This target is a thermonuclease family protein from the Bacillus subtilis group, and the sequence shown may be a single domain of it. Enzymes of this family are best known for cutting nucleic acids.

Target sequence: MNKYQFAVTYIVDGDTVEGDLICQDLGIVFPKQRLRFMWCNTPERGQEGYQEAKDFTDSYLSEKTVTLGVYKKDAFGRWLTDVYISEDETLNQLLLKEGLAVPFKD

What kind of surface does it offer? The site is mixed. Its strands contribute Y71, K72, L80 and D82, and one helix contributes Q93, L96, K97 and E98. Loops supply M38, W39, Y84, D88, E89, T90, P103, F104 and D106. Aromatic and greasy patches therefore lie beside charged and hydrogen-bonding groups.

The binder is a nanobody, a single antibody domain that usually grips its target with three loops, CDR1, CDR2 and CDR3. Residues are numbered sequentially along each chain, not by an antibody scheme.

Starting binder sequence: EVQLVESGGGLVQPGGSLRLSCTASGMTFDDNLMGWYRQAPGNQRELAATISDTGATTYADSVKGRFTISRDKNTVYLQMNSLKPEDTAVYYCHLQELDDDGSPSGYWGQGTQVTVSS

In silico complex, binder last:
């Protein structure tokens, strides 16, 4: 899994953000990219817990540059990612731990 | 078909240790998250610990420092030290996989009972 830097510009919801993907090796920035956090599913707009999950993600990511582990792009053009909040911890897993997200269902 | 087989539960005195293991058969994808959830009677199922395929971990606050999650390919382990009566629960192995199209799937084990009692 390749690691990238990402400058967060907008919190879409608890598991989805927008920002600039930074390719330091090429000196290139890809603006207006969407990330979808892997392994977790936060409530959708109109569901119980939507704002709580969004605010939690906002508190960690708003206006920050973070390290991503990128898996692949989905059919909607979003990067499927781990979002690192420290060397060995991800926001994806933290959302699960806090009960703000549920794992994907079978 | 993916199947999860848990083992290692049992009865232990407070302060004791147990090691849970869970082997996932039929996994087809390298991108995955494995972990342990637990459920005490009358409570909701809660995360105890998770570990990704790259080794990133998270632990419930109530177990941090006492439990250690680890993995060897498709087998996940939970080393549980300094066990307390509050750790009494059914422990469920959980696997999420990401396929080549970016579609996730999730699977649960049948659970193994851990009982901490004097």
């Amino acid at each position: 899994m390749n690691k990238y830097q990402f400058a967060v510009t907008y919190i879409v919801d608890g598991d989805t953000v927008e920002g600039d993907l930074i390719c330091q090796d090429l000196g290139i920035v890809f603006p207006k990219q969407r990330l979808r956090f892997m392994w977790c599913n936060t409530p959708e707009r109109g569901q119980e817990g939507y704002q709580e999950a969004k605010d939690f993600t906002d508190s960690y990511l708003s206006e920050k540059t973070v390290t991503l582990g990128v898996y692949k792009k989905d059919a909607f053009g979003r990067w499927l990612t781990d979002v690192y909040i420290s060397e060995d911890e991800t926001l994806n897993q933290l959302l699960l731990k806090e009960g703000l997200a549920v794992p994907f269902k079978d | 078909e993916v199947q999860l087989v848990e083992s290692g539960g049992g009865l232990v005195q407070p302060g004791g240790s147990l090691r849970l293991s869970c082997t996932a058969s039929g996994m087809t994808f390298d991108d995955n998250l494995m972990g342990w959830y637990r459920q005490a009677p009358g409570n909701q199922r809660e995360l105890a610990a998770t570990i990704s395929d790259t080794g990133a971990t998270t632990y419930a606050d109530s177990v941090k420092g006492r439990f250690t999650i680890s993995r060897d390919k498709n087998t996940v382990y939970l080393q549980m030290n300094s066990l307390k009566p509050e750790d009494t629960a059914v422990y469920y192995c959980h696997l999420q996989e990401l396929d080549d199209d970016g579609s996730p799937s999730g699977y649960w084990g049948q659970g193994t009972q851990v009982t901490v009692s004097s």

How does this first parent sit on the site? In CDR1, D31 rests on the target's Y71, and L33 on W39 and Q93. In CDR2, T50 hydrogen-bonds to Q93, T54 to Y84, and the backbones of A56 and T57 to Q93 and D88. In CDR3, L98 nestles among M38, W39, Y71, K72 and L80, while Q96 reaches W39, P103 and F104. From the framework, D61 forms a salt bridge with the target's K97.

Structures and binding effects alike are computed, not measured: believable, perhaps, but still only predictions. Each mutant below is compared with the parent, the best design so far.

## L33->S in CDR1

What happens when a greasy side chain lying against the target's W39 and Q93 becomes a small, polar one? The substitution L33->S is predicted to diminish binding strongly, so the parent stays. The modelled binder settles in a different pose, with S33 against the target's F30 instead. Serine probably offers too little nonpolar surface to hold the original contact with W39.

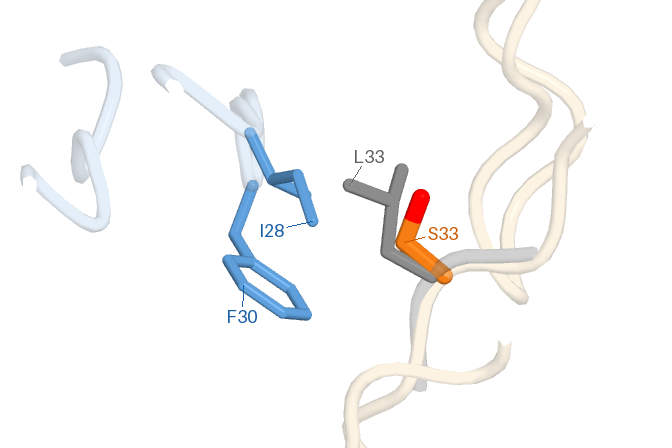
L33->S in close-up, with the old binder laid onto the new pose: old side chain gray, new one orange, and the target's I28 and F30 blue. Only one of the repeated predictions is pictured each time, with dashes for its possible hydrogen bonds; some don't hold up in repeat predictions, and the text doesn't count them.

## D31->L in CDR1

D31 is acidic, yet its main neighbour is an aromatic ring, the target's Y71. Would a greasy leucine be happier there? The D31->L mutant is predicted to be strongly deleterious, and the parent is kept. The model no longer places the binder reliably, so there are no new contacts to interpret. Perhaps this spot needs a polar or charged side chain, but the old contact with Y71 alone does not explain so large a loss.

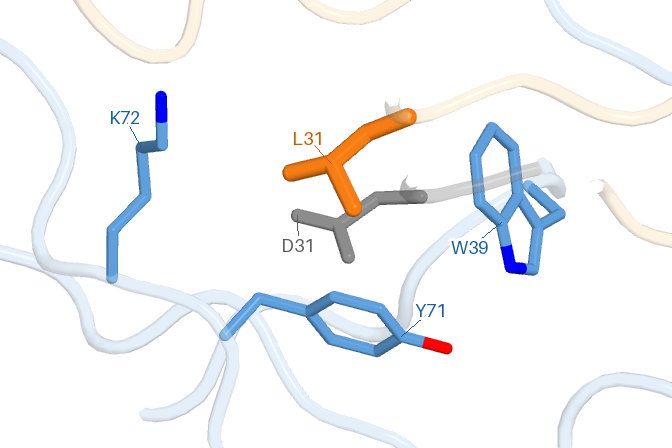
D31->L in close-up, with the target's W39, Y71 and K72.

## G102->A in CDR3

Can a loop glycine tolerate one extra methyl group? G102 only grazes the target's K72 and L80, so G102->A looks like a small request. It is nevertheless a predicted loss, a plain one, and the parent does not change. A102 still brushes K72 but not L80, and nearby L98 also lets go of L80. The likely reason is size: even a methyl group may be enough to shift this part of the loop.

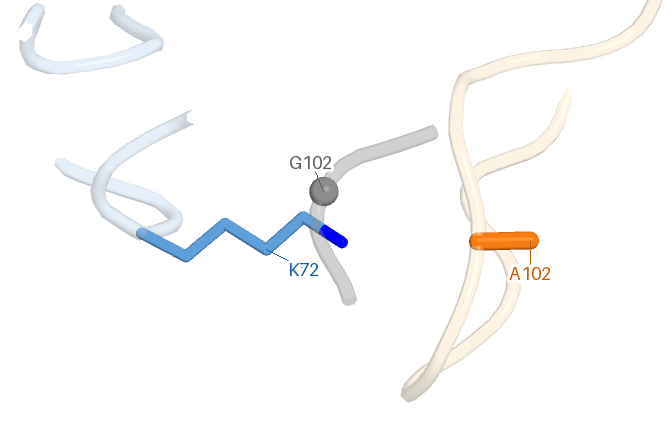
G102->A in close-up, with the old binder laid onto the new pose and the target's K72 drawn.

## T50->E in CDR2

T50 makes a hydrogen bond to the target's Q93. Glutamate can hydrogen-bond too, so is T50->E a fair exchange? The substitution is expected to reduce affinity greatly, and the parent remains in place. No dependable placement of the binder comes out of the model. Glutamate is longer than threonine and negatively charged, and one or both of those differences may be what the site refuses.

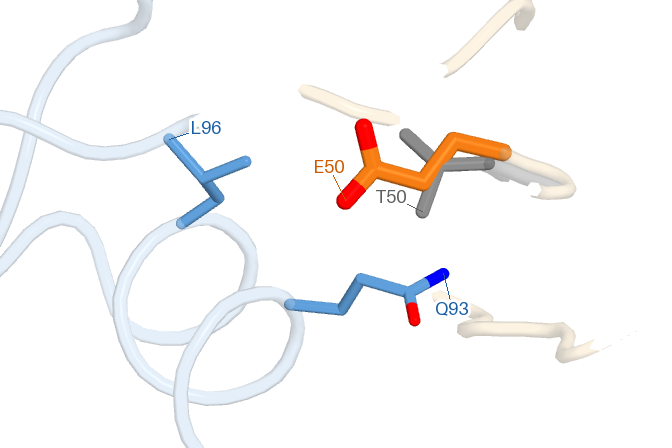
T50->E in close-up, with the variant laid onto the earlier design's pose and the target's Q93 and L96 drawn.

## D99->L in CDR3

The backbone of D99, not its side chain, hydrogen-bonds to the target's K72. Should the side chain matter, then? In the D99->L mutant it seems to: the change is predicted to be very harmful, and the parent carries on. The hydrogen bond disappears, L99 merely skims K72, and neighbouring L98 loses L80. Since leucine has the same backbone groups, the loop itself has probably moved.

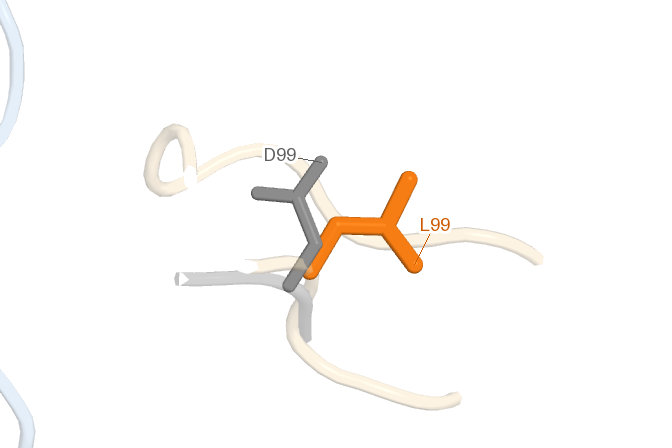
D99->L in close-up, where no target residue lies close enough to be drawn.

## L33->E with E97->L

Now two substitutions arrive together. L33->E puts a charge where leucine touched the target's W39 and Q93, and E97->L removes one from a CDR3 residue that made only slight contact with W39. Does the trade pay? The pair is predicted to diminish binding by a wide margin, and the parent is unchanged. The pose is different: E33 forms a salt bridge with the target's K73, and L97 lies at the edge of the same lysine. A new salt bridge evidently does not make up for the lost arrangement. The two effects cannot be separated here, although L33->S alone has already shown that this position is sensitive.

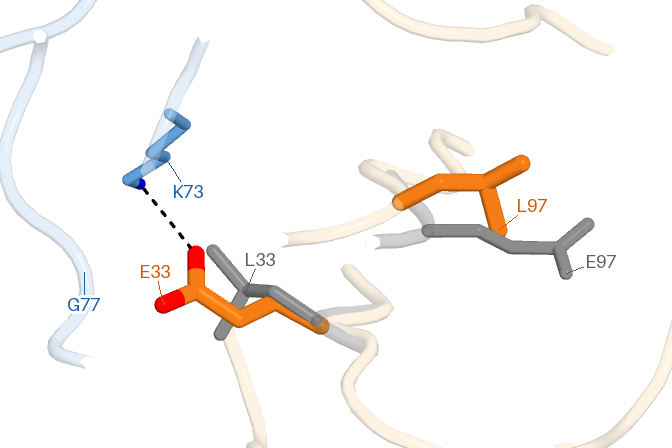
L33->E and E97->L in close-up, with the old binder laid onto the new pose and the target's K73 and G77 drawn.

## H94->R with L98->I

H94 rests on the target's P103, and L98 sits among M38, W39, Y71, K72 and L80. What if the first becomes a longer, positively charged arginine while the second merely changes shape, leucine to isoleucine? Together they are predicted to be strongly deleterious, so the parent survives. The binder is modelled elsewhere on the target, with R94 against L26 and I28, and I98 against Y4, F30 and W79. Nothing here tells us which substitution is responsible. The new contacts are greasy enough, but they belong to another site.

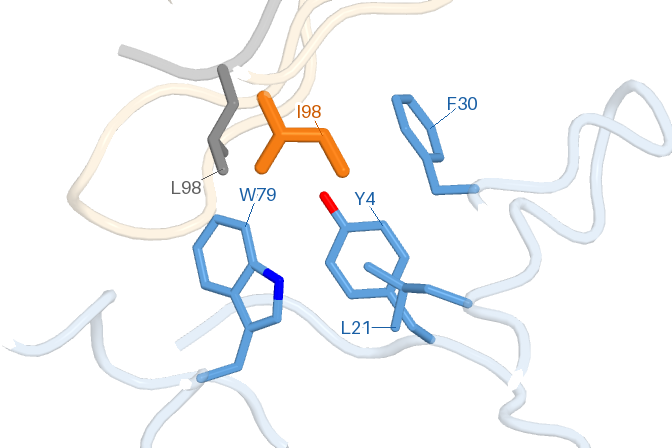
L98->I in close-up, with the old binder laid onto the new pose and the target's Y4, L21, F30 and W79 drawn.

## L98->K in CDR3

Suppose the same leucine becomes a lysine, and nothing else changes. Can a long side chain with a charged tip use that largely nonpolar pocket? This mutant is predicted to be harmful, a plain loss, and the parent is retained. K98 keeps M38 and W39 but gives up Y71, K72 and L80. P104 gains W39, while the backbone hydrogen bond from D99 to K72 is lost. A positive charge probably fits poorly among greasy neighbours and beside the target's own lysine.

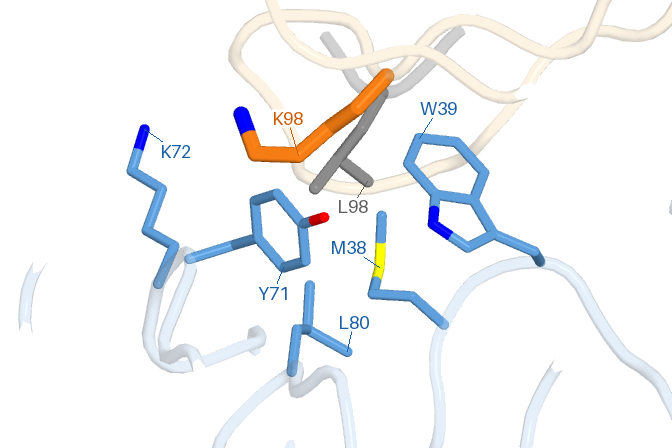
L98->K in close-up, with the target's M38, W39, Y71, K72 and L80.

## Y107->P in CDR3

Y107 makes only a glancing contact with the target's D106. Does that make it free to change? Y107->P is expected to reduce affinity severely, and the parent holds. P107 has no lasting contact with the target, and the rest of the loop rearranges: P104 gains M38 and W39, but Q96 loses F104 and L98 loses L80. Proline stiffens a backbone, so the damage may come through the loop's shape more than through the small contact at D106.

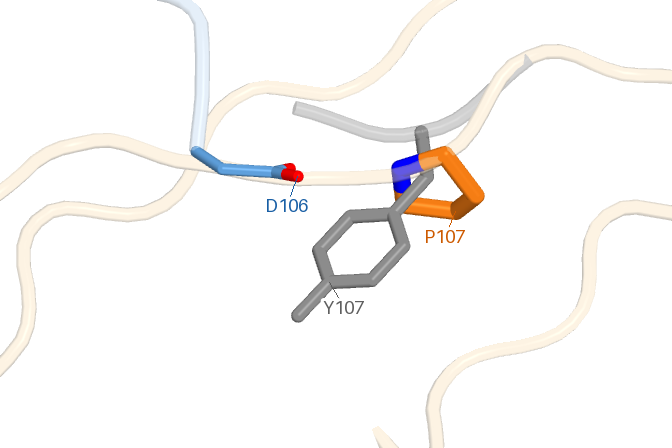
Y107->P in close-up, with the target's D106.

## D31->L with Q96->N

D31->L returns, now paired with Q96->N. The parent's Q96 side chain hydrogen-bonds to the backbone of the target's W39 and F104, and also lies against W39, P103 and F104. Could a shorter amide at 96 alter the picture? The double mutant is predicted to diminish binding strongly, leaving the parent as it was. Again the binder cannot be placed with any certainty. D31->L was already about this damaging alone, so the result says little about asparagine at 96.

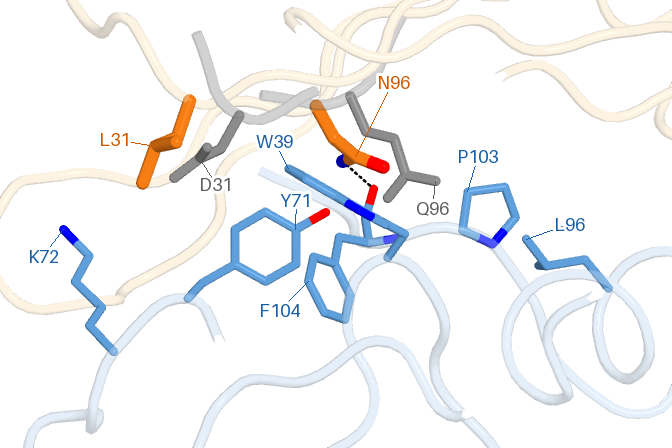
D31->L and Q96->N in close-up, with the target's W39, Y71, K72, L96, P103 and F104.

## A56->H with Q96->D

What if Q96 becomes a negatively charged aspartate, while A56, whose backbone hydrogen-bonds to the target's Q93, takes on a bulky histidine ring? The combination is predicted to be very harmful, and the parent goes on unaltered. No trustworthy pose emerges. Bulk at 56 and charge at 96 are both reasonable suspects, but the pair cannot tell us which matters.

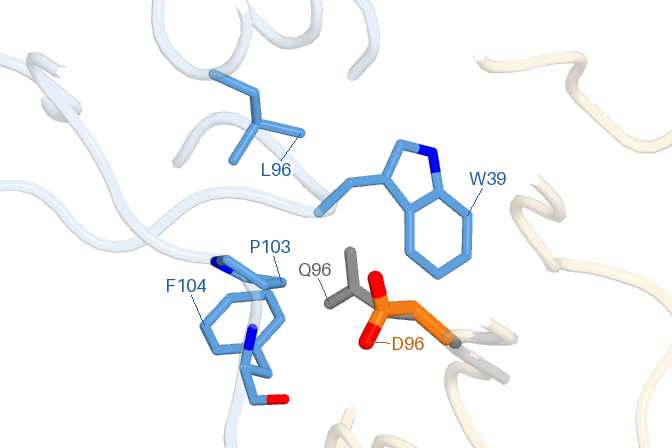
Q96->D in close-up, with the variant laid onto the earlier design's pose and the target's W39, L96, P103 and F104 drawn.

## Q96->M in CDR3

Here is a cleaner question about Q96. Methionine is similar in length but nonpolar, so is filling the space enough? For Q96->M the answer is a large predicted loss, and the parent stands. M96 still lies against W39, P103 and F104, yet the hydrogen bonds to the backbone of W39 and F104 are gone. With the packing retained, those missing bonds are the likeliest reason.

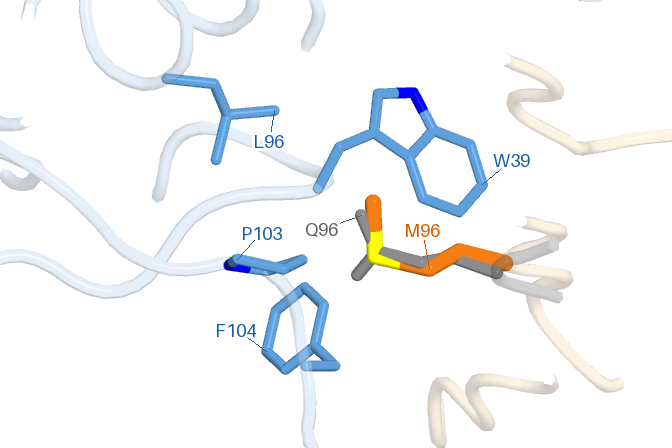
Q96->M in close-up, with the target's W39, L96, P103 and F104.

## N32->Q with G106->A

Both of these residues sit at the margins. N32 in CDR1 lightly meets the target's W39, and G106 in CDR3 lightly meets F104, K105 and D106. Does a little added length at one and a methyl at the other register at all? The pair is predicted to be neutral, and the parent is not replaced. Both new side chains keep the same slight contacts, though the binder's D53 now comes near the target's D82, a pairing of like charges. The two modest changes in size are apparently tolerated together.

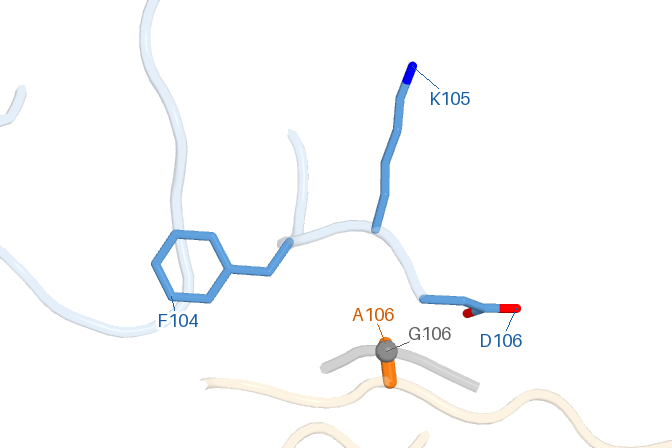
G106->A in close-up, with the target's F104, K105 and D106.

## D99->N in CDR3

Asparagine is nearly the shape of aspartate, without its charge. If the parent's contact at 99 is a backbone hydrogen bond to K72, should D99->N pass unnoticed? It is predicted to be strongly deleterious, and the parent is kept. The binder has no reliable placement in the model. The parent's contacts do not explain why so small a change costs so much; they show only that position 99 is less forgiving than its side chain's contacts suggest.

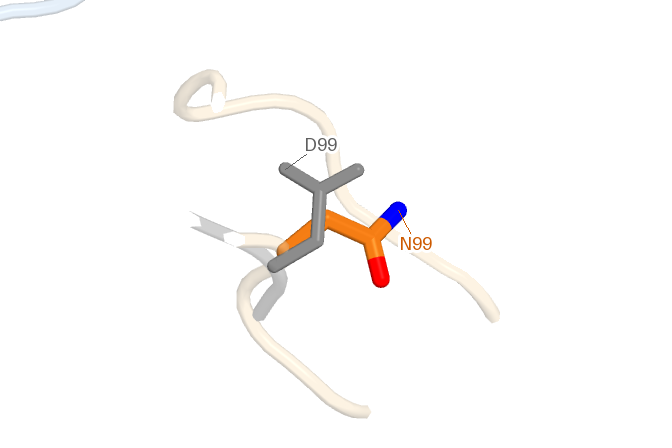
D99->N in close-up, where no target residue lies close enough to be drawn.

## S52->L in CDR2

S52 is small and polar, and just reaches the target's Q93. What could a larger, greasy side chain find there? S52->L is predicted to boost binding, a plain gain, and this mutant becomes the new parent. L52 now lies against W39, D82 and Q93. There is a price elsewhere, as Q96 loses F104 and L98 loses W39 and K72. The added nonpolar surface against W39 probably outweighs it.

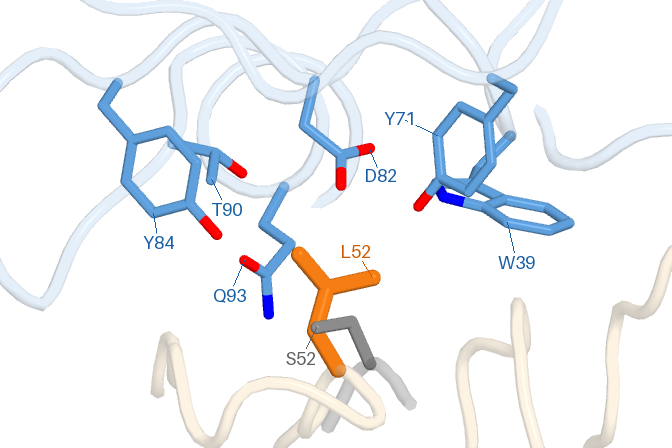
S52->L in close-up, with the target's W39, Y71, D82, Y84, T90 and Q93.

## D53->S with P104->V

Starting from the L52 parent, D53->S removes a negative charge that only skirted the target's Y71. P104->V swaps one nonpolar residue for another against F104. Do they help? Together they are predicted to be beneficial, again a plain gain, and both are carried forward in a new parent. S53 has no steady contact, V104 stays on F104, and L98 recovers W39. Losing the charge near D82 may help, as may valine's fit, but the credit cannot be divided.

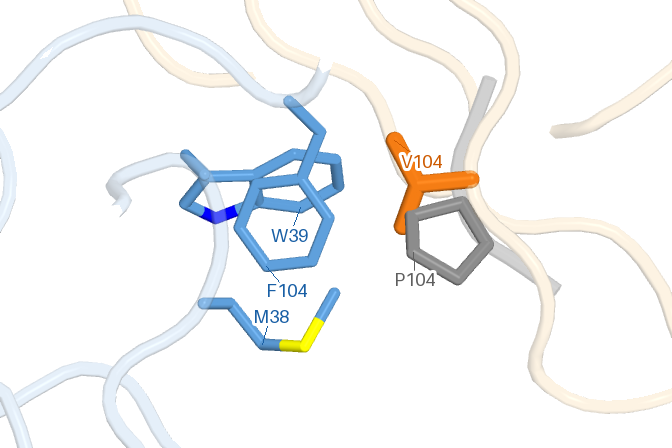
P104->V in close-up, with the target's M38, W39 and F104.

## A56->S in CDR2

Is the backbone hydrogen bond from A56 to the target's Q93 disturbed by a small hydroxyl group? A56->S is predicted to be harmless but no improvement, so the parent keeps its alanine. S56 makes the same backbone bond, and serine is probably small enough to leave it alone.

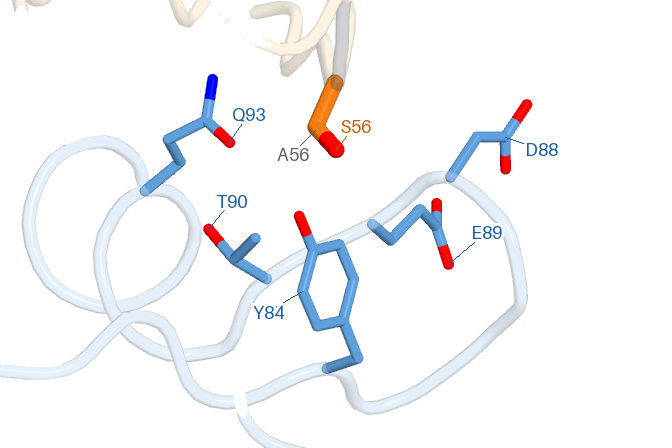
A56->S in close-up, with the target's Y84, D88, E89, T90 and Q93.

## What this target wants from a binder

The best design is therefore the parent carrying S52->L, D53->S and P104->V, with a large predicted gain over the starting binder.

Final binder sequence: EVQLVESGGGLVQPGGSLRLSCTASGMTFDDNLMGWYRQAPGNQRELAATILSTGATTYADSVKGRFTISRDKNTVYLQMNSLKPEDTAVYYCHLQELDDDGSVSGYWGQGTQVTVSS

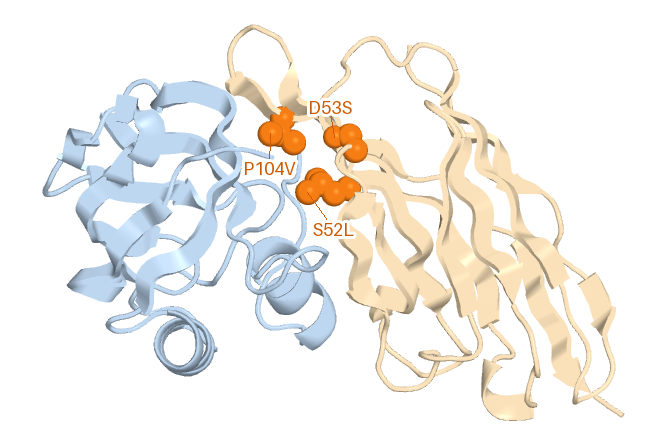
The whole final complex, target pale blue and binder pale orange, with the side chains that differ from the start shown as orange spheres.

What do the predictions favor? First, nonpolar side chains around the target's W39: leucine at 33, 52 and 98. Serine at 33 and lysine at 98 each fail alone. Isoleucine at 98 was tried only alongside H94->R, so it remains open.

Second, they favor hydrogen bonds at the edges of that greasy centre. Glutamine at 96 appears to need both its reach and its polar end, since methionine keeps the packing but not the binding. Threonine at 50 suits Q93, where glutamate does not. At 56 the backbone does the work, and alanine or serine serves equally well; histidine was never tested by itself.

Third, they favor leaving the shape of CDR3 alone. G102, D99 and Y107 touch little through their side chains, yet every substitution tried there is predicted to hurt. D31 in CDR1 also looks worth keeping, although only leucine was tried. N32 and G106 seem more relaxed, at least for the small changes made together. Valine at 104 and serine at 53 are favored as a pair.

What should be avoided? Charge in the greasy centre, loss of the polar group at 96, and the assumption that a residue with few contacts is free to change.